The target is a STAS domain-containing protein.

Target sequence: MSQASLREGAAGELQLAGVLDYSSGPALREQGGRLIRASQAAELVVDCSAVERSSSVGISLLLAFIRDARKAGKVLSVRALPDDMREIAKVSSLLEILPLQE

Starting minibinder sequence: MSEEESEEDRETTRRMLRFLSKMIKKSKKGKELSKKEIDALFMVLLYFEEKGNEKVVKAILPVL

The predicted pose of the binder on its target:
Amino acid sequence: MSQASLREGAAGELQLAGVLDYSSGPALREQGGRLIRASQAAELVVDCSAVERSSSVGISLLLAFIRDARKAGKVLSVRALPDDMREIAKVSSLLEILPLQE
Amino acid sequence: MSEEESEEDRETTRRMLRFLSKMIKKSKKGKELSKKEIDALFMVLLYFEEKGNEKVVKAILPVL
């Protein structure tokens, strides 16, 4: 089972990785807030290409990160949104308001 | 808490509540929810738990 992680590599590029579930969610939520506020970049991207498994927890985290960036006066977009998260957003009519970079 | 909600946050909330209403209606008609609809309800649950809206959280549980 891969450990979930979130880290900033290149300035403004946050990599989300691993299995996103209820056990890893809270720590990632807190870490994301810290990284977003501390980042030197005004435009942020969360790259999901290394996410192995996700669901409602994953999309919930992304929504929280988008909100955190907005509060910090920054713009956050999402790259490589996994299919399962995309389907959740689609079925709940959230997809068109998500800031996707594709 | 004491901070005002953004317009974008209100739009997200409105869409989630509209979706919840649709799922409540579907459930009352005796129709089964798809896996993705259930997953989306869990997303809504987590969103409103973070906002501290216990009333909405409690409205979701019977549908699940």
């Amino acid at each position: 089972m891969s450990q979930a992680s979130l880290r900033e590599g290149a300035a403004g590029e946050l990599q989300l990785a691993g299995v996103l579930d209820y056990s890893s969610g809270p720590a990632l939520r807190e870490q994301g807030g810290r990284l977003i506020r501390a980042s030197q970049a005004a435009e942020l991207v969360v790259d999901c290409s290394a996410v192995e498994r996700s669901s409602s927890v994953g999309i919930s985290l992304l929504l929280a990160f988008i909100r955190d960036a907005r509060k910090a006066g920054k713009v956050l977009s999402v790259r490589a949104l996994p299919d399962d998260m995309r389907e959740i957003a689609k079925v709940s009519s959230l997809l068109e308001i998500l800031p996707l970079q594709e | 808490m004491s901070e005002e909600e953004s317009e974008e946050d209100r739009e997200t909330t409105r869409r989630m509540l509209r979706f919840l209403s649709k799922m409540i209606k579907k459930s009352k008609k005796g129709k089964e929810l798809s896996k993705k609809e259930i997953d989306a309800l869990f997303m809504v649950l987590l969103y409103f738990e973070e906002k501290g809206n216990e009333k909405v959280v409690k409205a979701i549980l019977p549908v699940l």

Every structure here is computed rather than measured, as is every verdict on whether a replacement helps, harms or preserves binding.

How does predicted affinity change with Glu50Lys, in the binder's second helix?

Result: It falls sharply. In the starting design, Glu50 forms a salt bridge with the target's Arg29, while the mutant cannot be placed reliably on the target. Lysine would turn that attraction into repulsion, a likely cause of the loss.

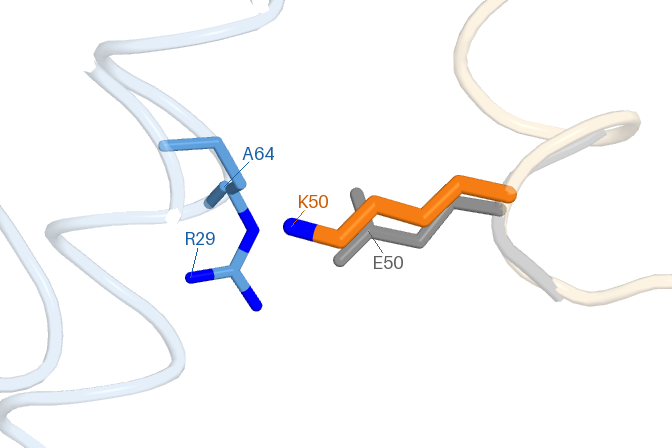
Glu50Lys is laid onto the earlier design's pose near Arg29 and Ala64, with the old side chain gray, the new one orange and target residues blue. Throughout, dashed lines are the polar contacts of just the one model drawn; some don't hold up in repeat predictions, and the text doesn't count them.

By your best estimate, does Met16Tyr, in the binder's first helix, strengthen, weaken or preserve binding?

Result: It greatly weakens predicted binding. Met16 rests against the target's Leu94, and with tyrosine there, no trustworthy complex emerges. A rigid ring with a polar tip may fit poorly where a flexible, nonpolar chain sat.

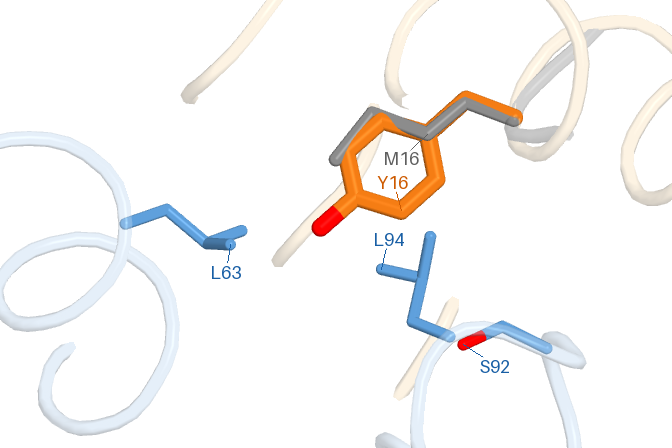
Met16Tyr is overlaid on the earlier pose, beside the target's Leu63, Ser92 and Leu94.

Should I expect Leu46Gln, in the second helix, to leave binding intact or change it?

Result: Expect a change for the worse. Leu46 nestles among the target's Tyr22, Ser56, Val57 and Ser60. Glutamine hydrogen-bonds to the serines but loses Tyr22 and Val57, while elsewhere the binder's Glu37 meets the target's Val91. The new polar bonds apparently cannot repay the lost hydrophobic packing.

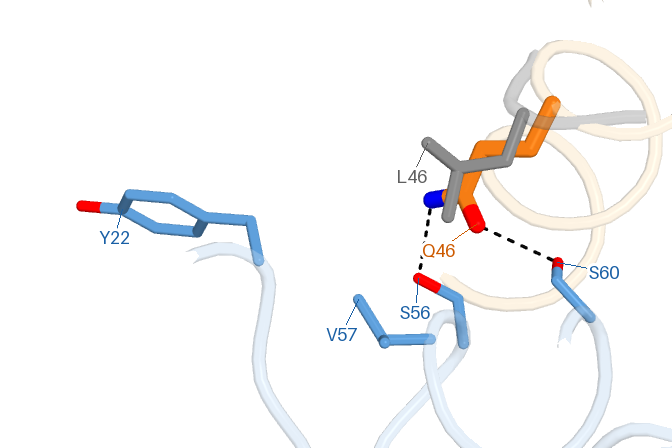
Leu46Gln is shown with the target's Tyr22, Ser56, Val57 and Ser60.

What does Lys36Val, early in the second helix, do to predicted affinity?

Result: It rises substantially. Lys36 lies against the target's Glu87, with no salt bridge. Valine keeps that contact and adds Ile88 and Val91, so a compact hydrophobic group seems to suit this patch better than a long, charged one. The mutant becomes the running best.

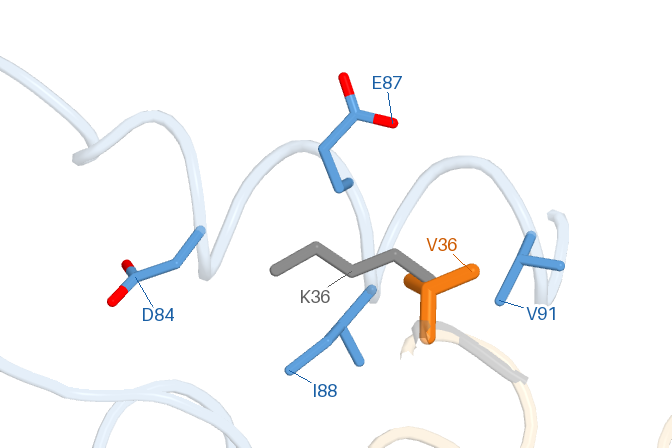
Lys36Val is shown with the target's Asp84, Glu87, Ile88 and Val91.

Would you estimate that Asp39Gln, a turn further along, strengthens, weakens or preserves binding?

Result: It weakens binding severely, by this estimate. Asp39 sits against the target's Ile88, but the mutant has no dependable bound arrangement. Glutamine is longer and uncharged, and either difference could matter.

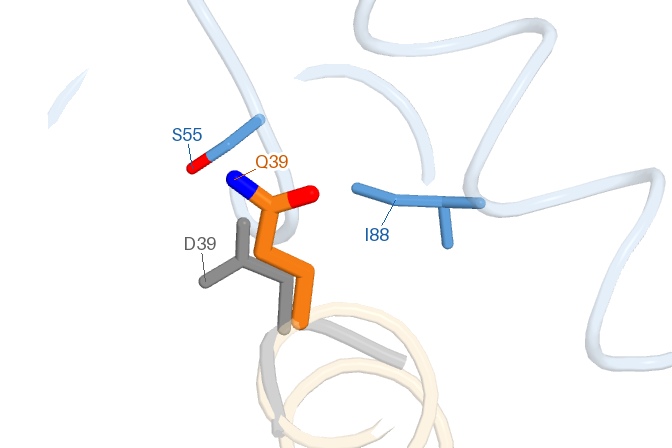
Asp39Gln is superimposed on the earlier pose, near the target's Ser55 and Ile88.

Is Phe42Lys, also in the second helix, likely to alter binding?

Result: Yes, predicted binding improves. Phenylalanine and lysine both merely graze the target's Tyr22 and Ser56, so the contacts do not explain the gain. Possibly this fringe position favors a side chain that is comfortable in water. Lys42 joins Val36 in the running best.

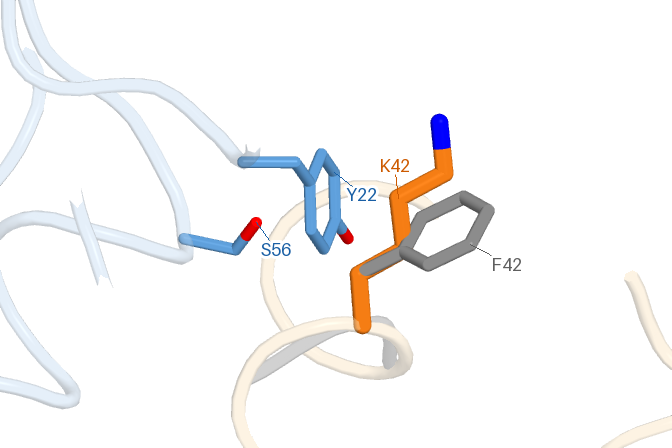
Phe42Lys is shown with the target's Tyr22 and Ser56.

How does predicted affinity respond to Asp39Ile?

Result: It falls. Isoleucine keeps aspartate's contact with the target's Ile88 and adds Ser55 and Ser56, and the binder's Leu46 also settles against Ser56. The extra contact brings no benefit. Since glutamine also fares poorly, this second-helix position may need aspartate's small size, its charge, or both.

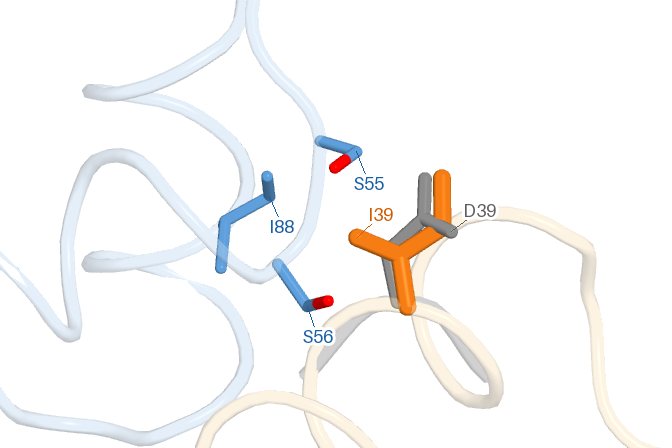
Asp39Ile is shown with the target's Ser55, Ser56 and Ile88.

What is your estimate for Phe19Met, in the first helix: stronger, weaker or unchanged binding?

Result: Weaker, by this estimate. Phe19 covers the target's Val91 and Ser92, whereas methionine holds only Ser92. A slender chain probably cannot span the surface that a broad ring does.

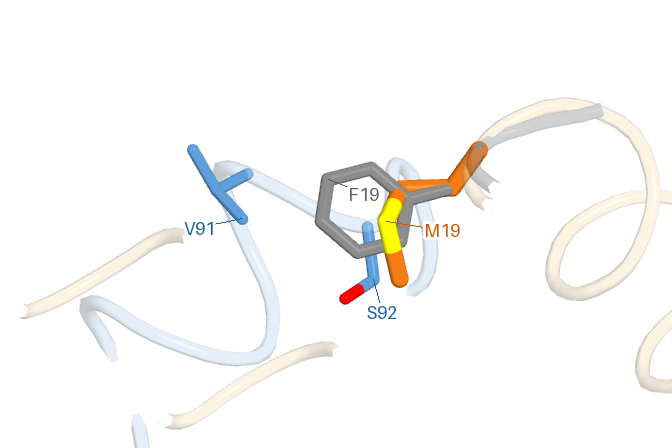
Phe19Met is shown with the target's Val91 and Ser92.

Should I expect Lys51Val, in the second helix, to make a difference to binding?

Result: Expect it to stay about the same. Lys51 has no consistent partner on the target, and valine only brushes Arg67. The binder's Tyr47 and Glu50 gain packing against the target's Leu63 and Arg29, respectively, without evident benefit. Position 51 looks peripheral, and the running best keeps lysine.

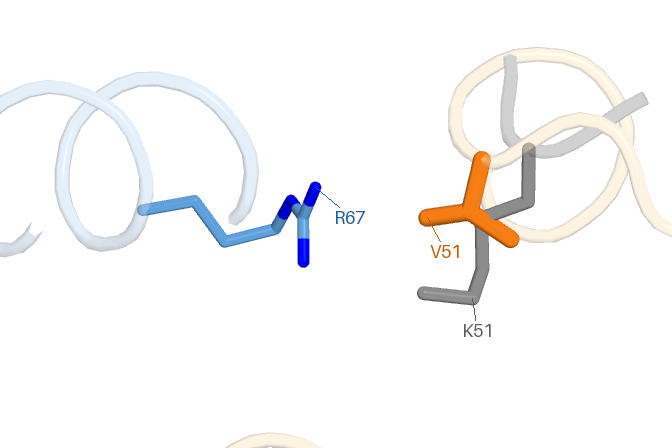
Lys51Val is shown with the target's Arg67.

What happens to predicted affinity with Glu8Tyr, early in the first helix?

Result: It holds steady. Glu8 leans on the target's Arg70. Tyrosine does too, while also reaching Ile66 and Ile97 and hydrogen-bonding to the Ile97 backbone. Losing a negative charge near arginine may offset those additions. Glu8 stays.

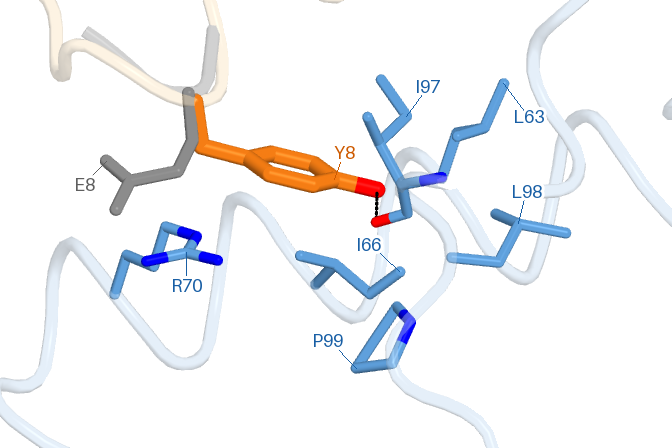
Glu8Tyr is shown with target residues including Ile66, Arg70 and Ile97.

Could you estimate whether Asp9Pro, next door, strengthens, weakens or preserves binding?

Result: It weakens predicted binding. Asp9 lies against the target's Arg67 and forms a salt bridge with Arg70. Proline retains only an uncharged contact with Arg70. The missing ion pair is a plausible cause, and proline, lacking a backbone NH, may also unsettle the helix.

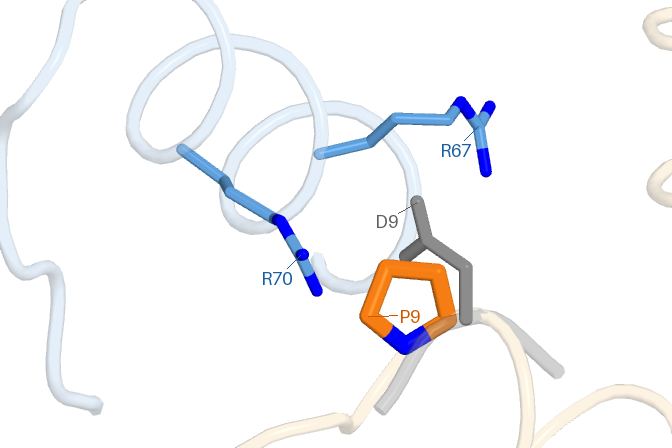
Asp9Pro is shown with the target's Arg67 and Arg70.

Should I expect binding to stay as it is with Ala40Glu, in the second helix?

Result: No, expect it to get much worse. Ala40 makes glancing contact with the target's Ile88, Val91 and Ser92, and the mutant finds no convincing position on the target. Glutamate would probably force bulk and charge into a tight, largely nonpolar space.

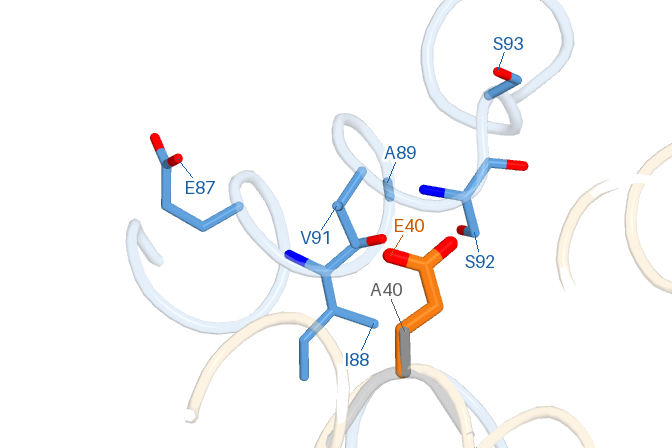
Ala40Glu is laid onto the earlier pose, near target residues including Ile88, Val91 and Ser92.

How does Glu50Lys affect predicted affinity now that Val36 and Lys42 are in place?

Result: It falls, though less steeply than before. In the running best, Glu50 forms salt bridges with the target's Arg29 and Arg67. Lysine forfeits them and puts its positive charge near Arg29, which supports the repulsion suspected earlier. The binder's Asp9 picks up a salt bridge with Arg67, apparently too little to compensate.

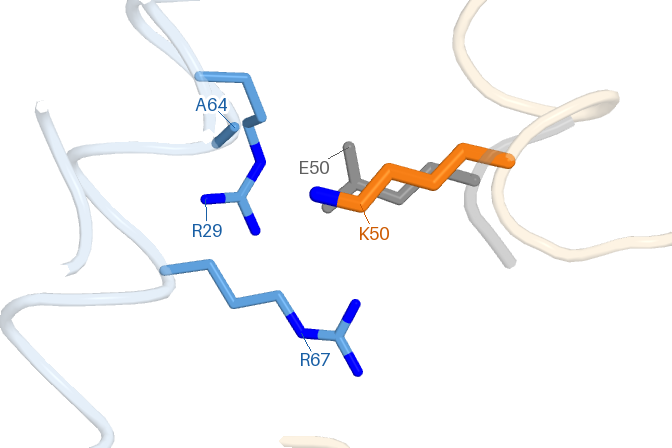
Glu50Lys is shown with the target's Arg29, Ala64 and Arg67.

In your estimation, does Thr12Asn, in the first helix, help, harm or preserve binding?

Result: It does considerable harm, by this estimate. Thr12 lightly touches the target's Leu94 and Ile97. Asparagine skims these and Leu63, while the binder's Glu11 loses contact with Ile97. Such small shifts hardly explain the size of the drop, but a polar amide may be costly amid these hydrophobic residues.

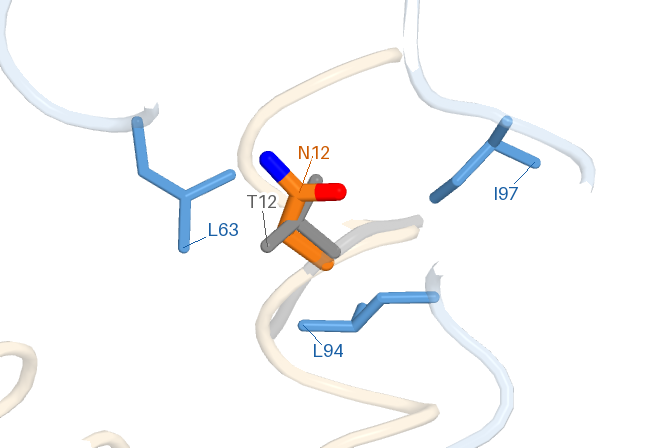
Thr12Asn is shown with the target's Leu63, Leu94 and Ile97.

Is Arg15Val, in the same helix, expected to leave binding intact or change it?

Result: It leaves predicted binding roughly intact. Arg15 lies along the target's Leu94, Glu96 and Ile97, with a salt bridge to Glu96 and a hydrogen bond to the Ser93 backbone. Valine gives up those polar bonds but sits against Ser93, Leu94 and Ile97, suggesting that nonpolar contact can serve about as well. Arg15 is retained.

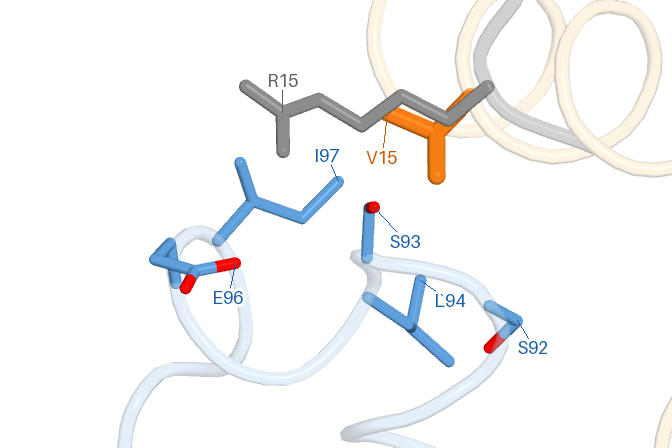
Arg15Val is shown with the target's Ser93, Leu94, Glu96 and Ile97.

What change in predicted affinity comes with Phe19Trp?

Result: It holds about steady. Like phenylalanine, tryptophan covers the target's Val91 and Ser92, and it adds a hydrogen bond to the Val91 backbone. Taken with the methionine mutant, this suggests that aromatic coverage matters more than the extra bond. The running best keeps Phe19.

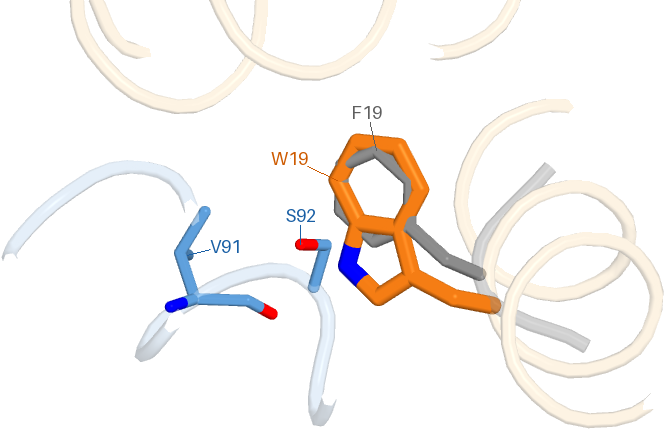
Phe19Trp is shown with the target's Val91 and Ser92.

Would you estimate that Met16Leu strengthens, weakens or preserves binding?

Result: It preserves it, by this estimate. In the running best, Met16 only grazes the target's Leu63 and Leu94, while leucine sits more firmly against Leu94. The binder's Met43 and Tyr47 gain contact with the target's Ser60 and Leu63, respectively, but Arg15 loses Leu94 and Glu50 loses its salt bridge to Arg67. These shifts may cancel out. Position 16 seems to accept a medium nonpolar chain far more readily than tyrosine, and Met16 stays.

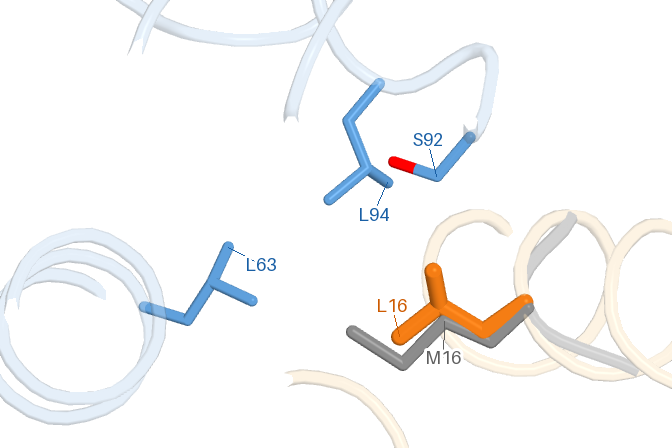
Met16Leu is shown with the target's Leu63, Ser92 and Leu94.

The best design overall is Lys36Val/Phe42Lys, which has a confidently modelled interface and is predicted to bind far better than the starting design.

Final sequence: MSEEESEEDRETTRRMLRFLSKMIKKSKKGKELSKVEIDALKMVLLYFEEKGNEKVVKAILPVL

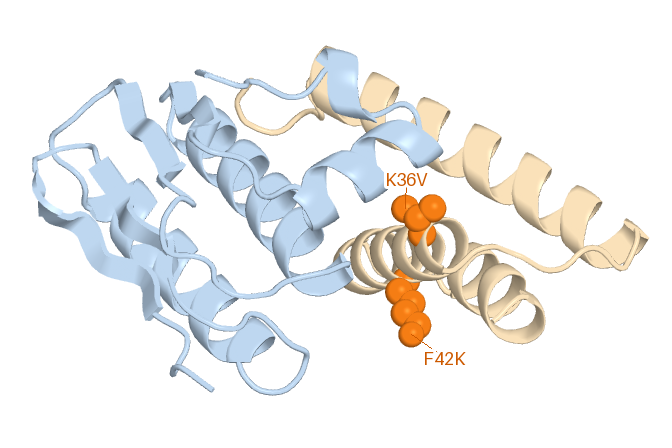
The whole final complex is shown with the target pale blue, the binder pale orange and the side chains that differ from the start as orange spheres.

For this target, the predictions favor nonpolar contact backed by well-placed acidic residues. On the binder, that means valine at 36 against the target's Ile88 and Val91, an aromatic ring at 19 over Val91 and Ser92, leucine at 46 beside Tyr22 and Val57, and methionine or leucine at 16 near Leu94. The binder's Met43 also lies among the target's Ile59, Leu63, Ile88 and Leu94, though no mutant tests it. The target's Arg29, Arg67 and Arg70 are best met by the binder's Glu50 and Asp9.

Elsewhere on the binder, the predictions favor keeping Thr12, Asp39 and Ala40, and prefer lysine to phenylalanine at 42. Positions 8, 15 and 51 tolerate the replacements tried. They argue against a positive charge at 50, proline at 9, tyrosine at 16, and amides or acids pushed into the nonpolar patches at 12, 40 and 46. Extra contacts or hydrogen bonds alone are no guarantee of better predicted binding.